# Reshaping a nanobody's interface with cytochrome c554

The target, cytochrome c554 from Alphaproteobacteria: MKRVATAAAIAAVSIWAAGAASADPAAGREKAAMCQVCHGLDGIGKNPEVPHIAGESEIYLMAQLRAFRSGERQHQQMSIIAQSLSDEDIRDLADYYASIKFEVTVPDY

The starting nanobody: DVQLQESGGGLVQAGGSLRLSCAASGSTGRILLAGWWRQAPGKEREFVARIWGGGSTYLADSVKGRFTISIDSAENTLALQMNRLKPEDTAVYYCFAISGGLYWGQGTQVTVSS

In silico complex, binder last:
């Protein structure tokens, strides 16, 4: 009877939500240090030919990193960088950049 | 700027071992990610292995279980231990590092005779 109140098994069940195979945005933020020279840690591209990726769809970011890694999409630097990324790295980076909130101001015409 | 210099290449019999080293010099920060790439004659450069500065490694399927990558951050050196070498491992091996910028070594030749 009193062992129903010892939610120790429930505490173990609680970590099952943490055990879901999901991306880790904190790990992604640490890995993003290699990206920030071009994309910024805030996901804002640092020159005209580098896209902003802040808040971009996680599915899209993962697809593009995989495409660079496979050679389906080619770029002198991104193809090299992406080939060094494991599936875990891709998930973590995409989760991090997708988690960034941004605000848009539409010009008044 | 960072300069990368590979060493440890050479001729080895199939089944043998080699250890490649890559030394970093110049204006370096911490190495965030470092790796090895190779290019066989007439082929495109291909990824071999990389290591994050925190020690997490990732290796190409073709070298898993045979190659080990490591980094000595105190010495700013990168190593590739290559065991059970095969003739298809014959290539120029390039080190690659990210440390505030993207840097390449000049390559070292590895030749595996059958």
């Amino acid at each position: 009877m009193k062992r129903v109140a010892t939610a120790a098994a429930i505490a173990a069940v609680s970590i099952w939500a943490a055990g879901a195979a999901s991306a880790d945005p904190a790990a992604g933020r640490e890995k993003a240090a290699m990206c920030q020279v071009c994309h910024g840690l805030d996901g804002i591209g640092k020159n005209p030919e580098v896209p902003h990726i802040a808040g971009e769809s996680e599915i899209y970011l993962m697809a593009q990193l995989r495409a660079f890694r496979s050679g389906e999409r080619q770029h002198q630097q991104m193809s090299i960088i992406a080939q060094s990324l494991s599936d875990e790295d891709i998930r973590d980076l995409a989760d991090y950049y997708a988690s960034i909130k941004f605000e848009v101001t539409v010009p008044d015409y | 700027d960072v300069q990368l210099q590979e060493s440890g290449g050479g001729l080895v019999q199939a089944g043998g071992s080699l250890r490649l080293s890559c030394a970093a010099s110049g204006s370096t920060g911490r190495i965030l990610l470092a790796g090895w790439w190779r290019q066989a004659p007439g082929k495109e450069r291909e990824f071999v292995a990389r290591i994050w500065g925190g020690g997490s490694t990732y290796l190409a399927d073709s070298v898993k279980g045979r190659f080990t990558i490591s980094i000595d951050s105190a010495e700013n050196t990168l190593a590739l231990q290559m065991n059970r070498l095969k003739p298809e491992d014959t290539a120029v091996y390039y080190c690659f590092a990210i440390s505030g910028g993207l840097y390449w070594g000049q390559g070292t030749q590895v030749t595996v005779s059958s």

The site spans a helical stretch of the target around A33 and M34 and a second stretch from I80 to D89. The binder's CDR1 and CDR3 meet the first, framework residues W37, F47 and W104 lie against the second, and CDR2 reaches both. Numbering is sequential along each chain and follows no antibody scheme.

All structures and binding effects here are computed rather than measured. Each mutant is made from the best design so far, the incumbent, and compared with it.

## CDR2 and the target's S84 to D89

With L32G/R50K/L102F, the binder's predicted hold on the target loosens greatly. In the incumbent, binder L32 rests on target A33, and L102 has no steady contact. Binder R50 lies against target S84, hydrogen bonds to its backbone and forms a salt bridge with target D89. Lysine keeps the charge but lacks arginine's broad, branched tip, while glycine removes the packing side chain at 32. Either could matter, but the mutant has no reliable pose to inspect.

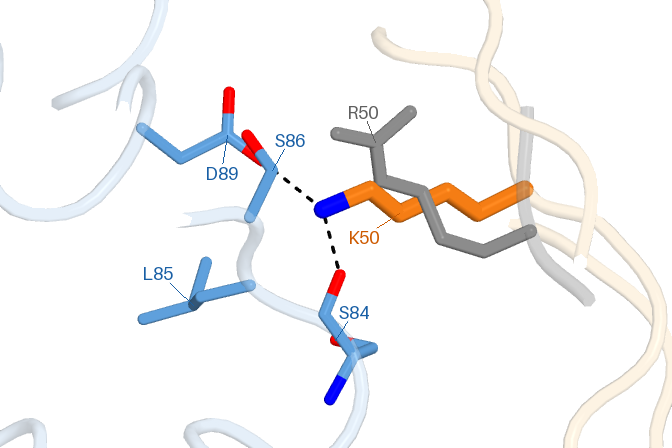
R50K near target S84, L85, S86 and D89, with the old side chain gray, the new one orange and target residues blue, as in all close-ups. In every panel, a dashed line is a polar contact in that particular model; some don't hold up in repeat predictions, and the text doesn't count them.

For R50Y/I98S, the predicted consequence is much worse binding. Tyrosine cannot form the salt bridge to target D89, and serine is small and polar where binder I98 lay against target M34. No dependable pose emerges, so the two likely costs cannot be separated.

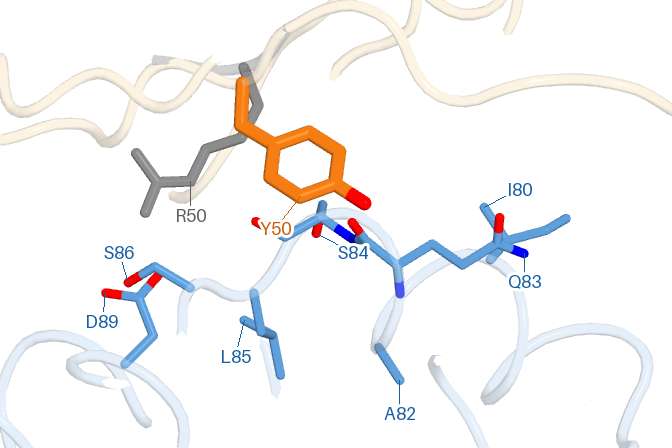
R50Y laid onto the incumbent's pose, near target Q83, S84 and D89.

Against the incumbent, R50Q/W52D/F96L is predicted to make a far poorer binder. Binder W52 covers target K31, M34 and D89 and hydrogen bonds to D89, whereas F96 has no steady contact. Aspartate gives up that broad ring and brings a negative charge toward D89 just as glutamine removes a positive one. This may explain why the pose becomes uncertain.

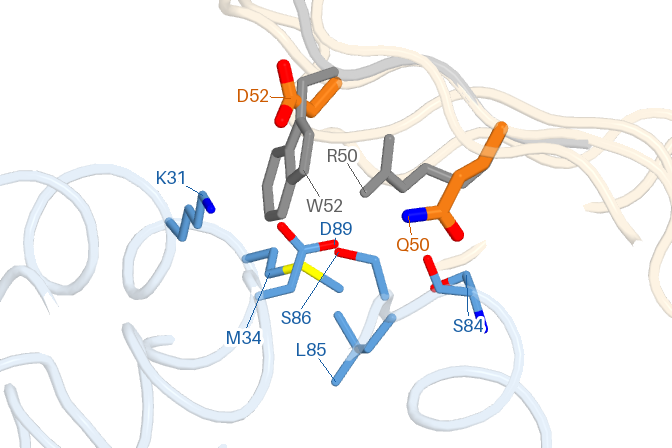
R50Q/W52D laid onto the incumbent's pose, near target K31, M34, S84 and D89.

## The loops around the target's A33 and M34

Mutant L33M/G53S/G100R gives predicted affinity near parity. The pose shifts, and binder M33 keeps the leucine's contact with target M34 while also reaching target S84. Binder position 53 stays clear of the target, and R100 only grazes target V37, as the glycine did. The added contact brings no net gain, and the starting design remains the incumbent.

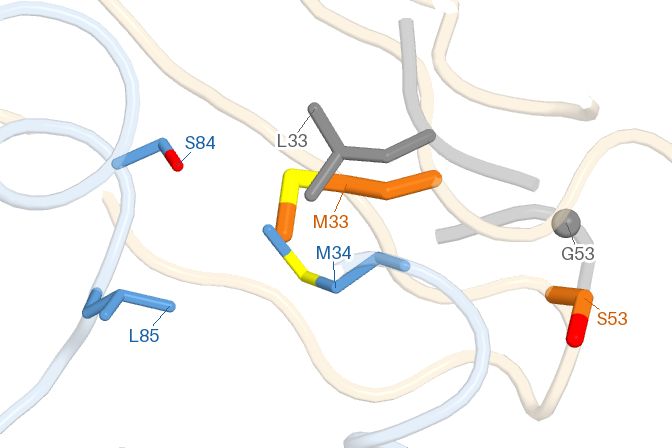
L33M/G53S, with target M34, S84 and L85.

With L32H/G54S, the predicted hold tightens. Binder H32 rests on target A33, as the leucine did, and its flat ring also meets target M34. Binder position 54 has no steady contact before or after. The wider packing is a plausible cause, though an indirect effect of the serine cannot be excluded. Both substitutions carry forward.

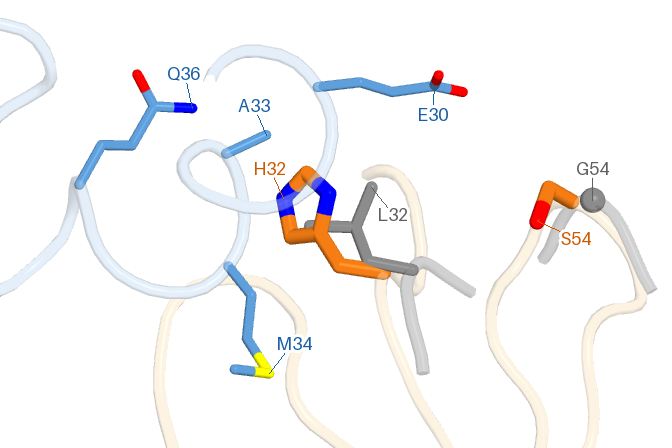
L32H/G54S, with target E30, A33, M34 and Q36.

For I98V/G100N/L102N, the prediction is that binding improves. The pose shifts, and the smaller binder V98 touches target A33 as well as M34. Binder N102 trades the leucine's packing on target I80 for a hydrogen bond to the backbone of target M34, a job suited to an amide. At binder position 100, a glancing contact moves from target V37 to Q36.

Elsewhere, binder H32 leaves target M34 and hydrogen bonds to target E30, while binder F47 gains a backbone hydrogen bond to target Q83. The benefit may come from this reseating as a whole, and the triple mutant becomes the incumbent.

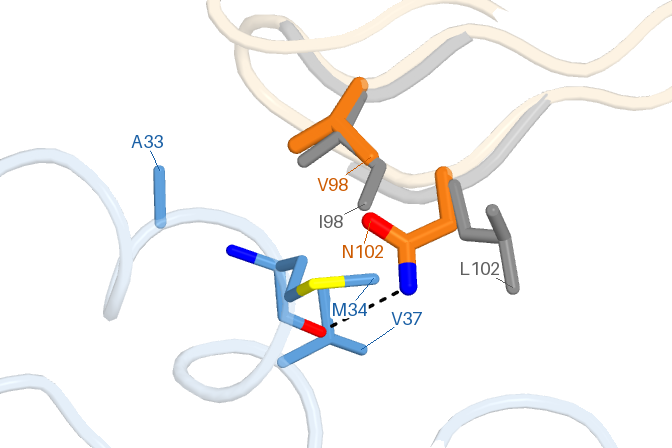
I98V/L102N near target A33, M34 and V37, with the old binder laid onto the new pose.

## The rim of the interface

Relative to the incumbent, T28I/G55H is predicted to bind far more weakly. Binder T28 touches target I15, outside the main site, but neither I28 nor H55 makes a steady contact. The pose shifts and binder W37 gains a hydrogen bond to target Q83. However, the salt bridge from binder R30 and the hydrogen bond from binder H32 to target E30 both disappear, as does binder W52's hydrogen bond to target D89. Changes at the rim can apparently disturb distant polar contacts.

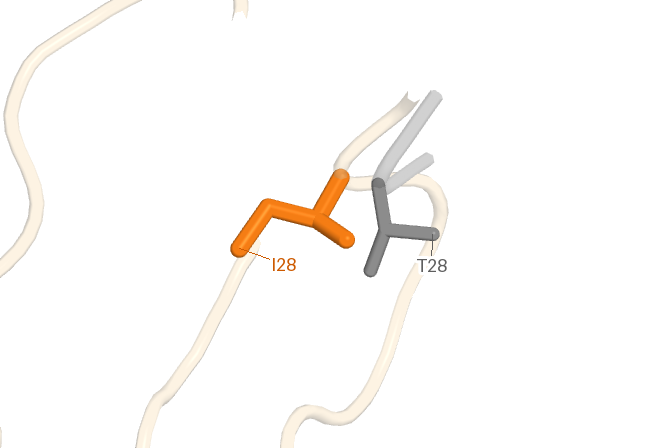
T28I, with the old binder laid onto the new pose and no target residue close enough to draw.

Mutant R50M/G53R brings a large predicted affinity loss and no trustworthy pose. Methionine offers length but cannot reproduce arginine's polar contacts with target S84 and D89. Binder G53 has a backbone hydrogen bond to target G19 in this incumbent, which a bulky arginine might also upset.

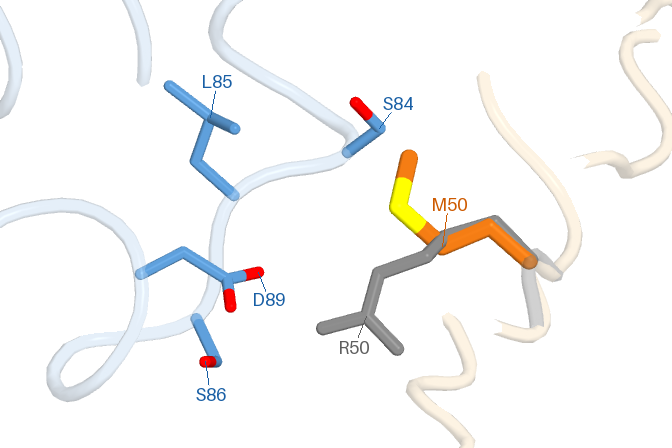
R50M laid onto the incumbent's pose, near target S84, L85, S86 and D89.

With L33M/S99I, the modelled hold tightens. Binder M33 lies on target M34 just as the leucine did, and I99 loses the serine's slight touch on target Q36. The pose shifts, but these contacts do not explain the gain. L33M appeared earlier in a neutral mutant with other partners and another background, so it cannot take the credit alone. Both substitutions join the incumbent.

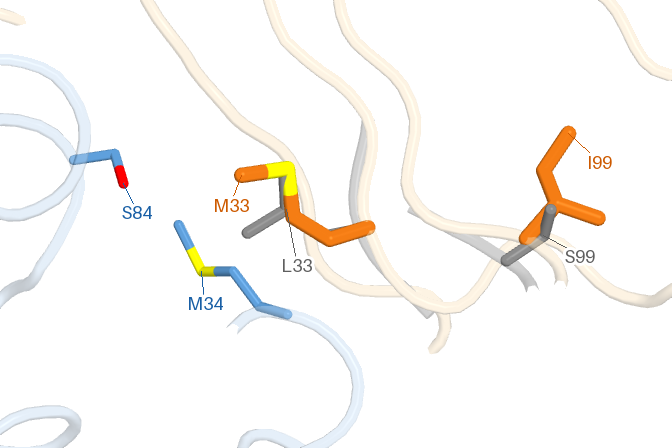
L33M/S99I, with target M34 and S84.

## CDR2 and the target's L85 and S86 loop

For Y58K/G101Q, binding is predicted to hold about level. Binder Y58 lies across target S84, L85 and S86. Lysine keeps the packing on L85 and S86 and adds hydrogen bonds to the backbone of target Q83 and L85, but it brings its positive charge near target R69. These effects may cancel. Binder Q101 merely brushes target V37, like the glycine, and the incumbent stays.

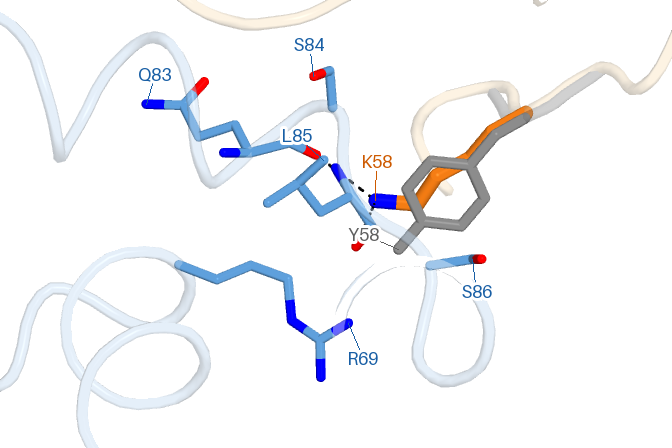
Y58K, with target R69, Q83, S84, L85 and S86.

Against the incumbent, Y58E/F96M/N102D is expected to be a far poorer binder. Glutamate might seem a match for target R69, yet it has neither tyrosine's ring nor lysine's ability to donate hydrogen bonds. Aspartate lacks the donor group of binder N102, which bonds to the backbone of target M34. Binder F96 only skims target I81. Without a credible pose, these explanations remain tentative.

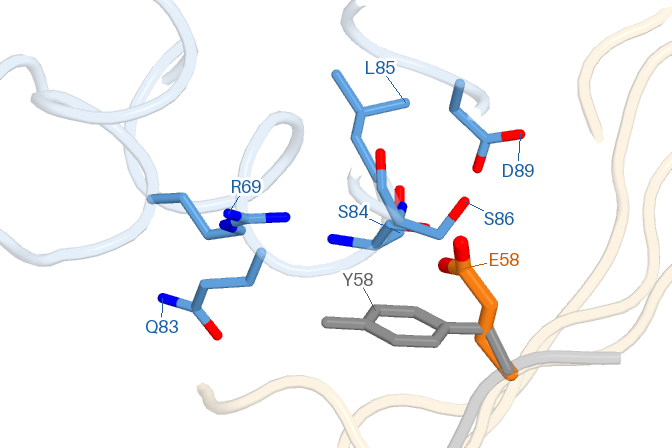
Y58E laid onto the incumbent's pose, near target R69, S84, S86 and D89.

Mutant R50L/G101P shows a steep loss in predicted affinity, and its placement is uncertain. Leucine offers no polar group to target S84 or D89. Proline may also strain CDR3, where binder G101 makes only a faint contact with target V37.

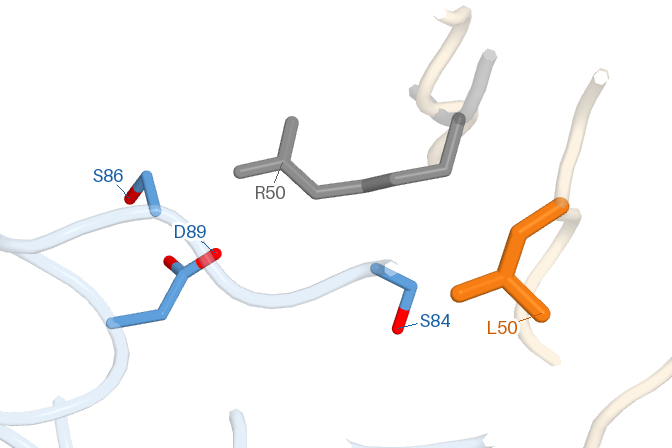
R50L, with target S84, S86 and D89.

With W52Y/Y58Q/N102L, the computed hold loosens sharply and no clear pose remains. Tyrosine is aromatic, but may not span target K31, M34 and D89 as tryptophan does. Glutamine offers less surface to the target's loop, and leucine's side chain cannot hydrogen bond to target M34. Even with binder R50 retained, the interface seems to need its other contacts.

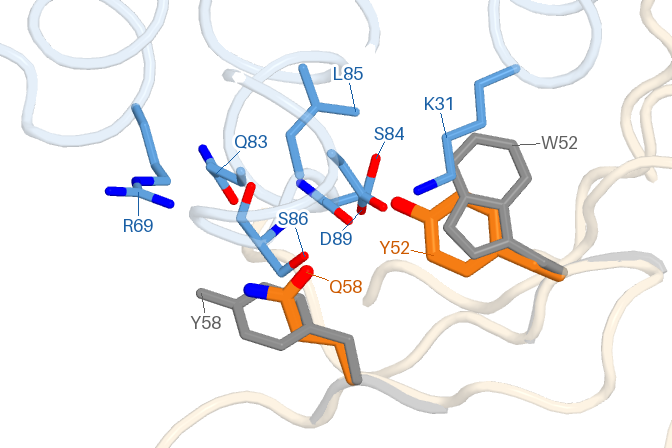
W52Y/Y58Q laid onto the incumbent's pose, near target K31, S84, S86 and D89.

For R50Y/Y58I/N102L, predicted binding worsens greatly. The mutant gives up the charge facing target D89, the ring over target S84 to S86 and the amide bonded to target M34. Its pose is unreliable, so the share of each is unknown.

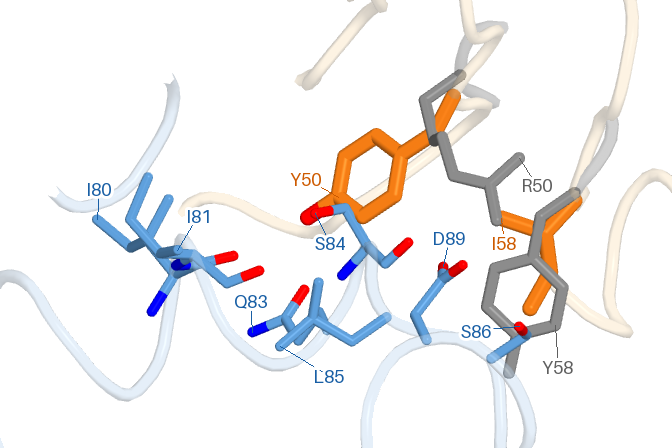
R50Y/Y58I laid onto the incumbent's pose, near target S84, L85, S86 and D89.

Compared with the incumbent, R50P/Y58F is predicted to bind far less well, with no settled pose. Phenylalanine keeps the ring that lies on the target's loop. Proline removes the side chain serving target S84 and D89 and could distort the binder's strand, making it the likelier cause, although neither substitution is tested alone.

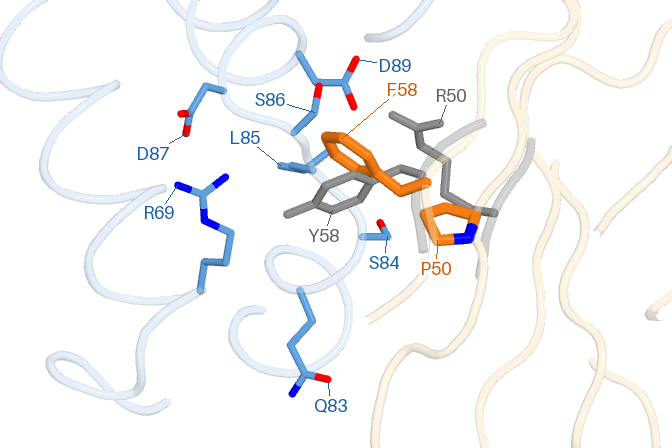
R50P/Y58F laid onto the incumbent's pose, near target S84, L85, S86 and D89.

## CDR1, CDR3 and the target's E30 to M34

Mutant H32L/V98I, which restores the starting residues at these positions, gives a predicted affinity loss. Binder L32 touches target M34 but gives up the histidine's packing on target A33 and hydrogen bond to target E30. Binder I98 meets target I81 instead of A33 and M34.

Binder W37 switches its hydrogen bond from the backbone of target I80 to Q83, and binder F96 gains packing on I80. Binder W52 and N102 lose their hydrogen bonds to target D89 and M34. Histidine and valine together seem to seat the binder better, so both stay.

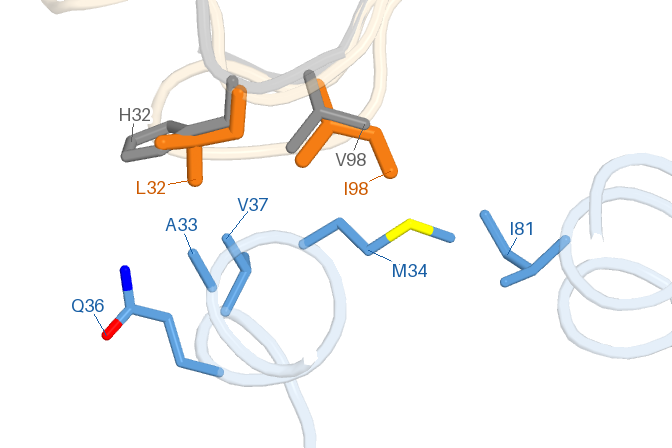
H32L/V98I near target A33, M34, V37 and I81, with the old binder laid onto the new pose.

## What the target asks of a binder

The best design overall carries L32H/L33M/G54S/I98V/S99I/G100N/L102N. It is predicted to bind far better than the start, with a confidently modelled interface.

Its sequence: DVQLQESGGGLVQAGGSLRLSCAASGSTGRIHMAGWWRQAPGKEREFVARIWGSGSTYLADSVKGRFTISIDSAENTLALQMNRLKPEDTAVYYCFAVINGNYWGQGTQVTVSS

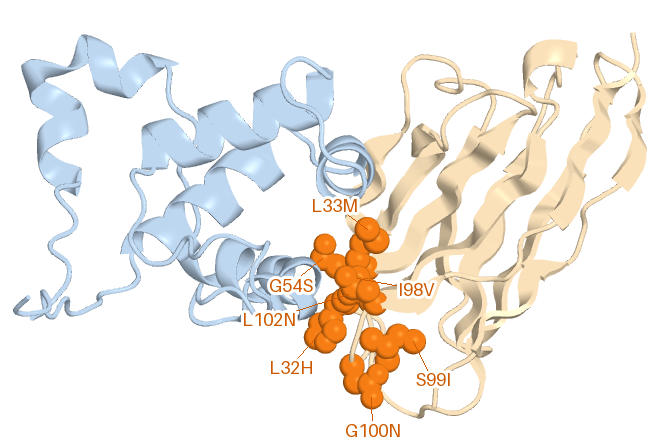
The whole final complex, with the target pale blue, the binder pale orange and side chains that differ from the start as orange spheres.

The predictions favor arginine at binder position 50, serving target S84 and D89, with tryptophan at 52 spanning target K31, M34 and D89. Every mutant that replaces either fares far worse, though always alongside other substitutions. Binder position 58 suits tyrosine against the target's loop, and lysine appears tolerable. Binder W37, F47 and W104, never varied, supply aromatic packing around target I80, Q83 and S84.

On the other helix, the predictions favor binder R30 and H32 as polar partners for target E30, nonpolar M33 and compact V98 against target M34, and N102 bonded to its backbone. They argue against even a like-charged replacement for binder R50, against new acidic residues at 52, 58 or 102, and against rim changes that cost the polar contacts with target E30 and D89.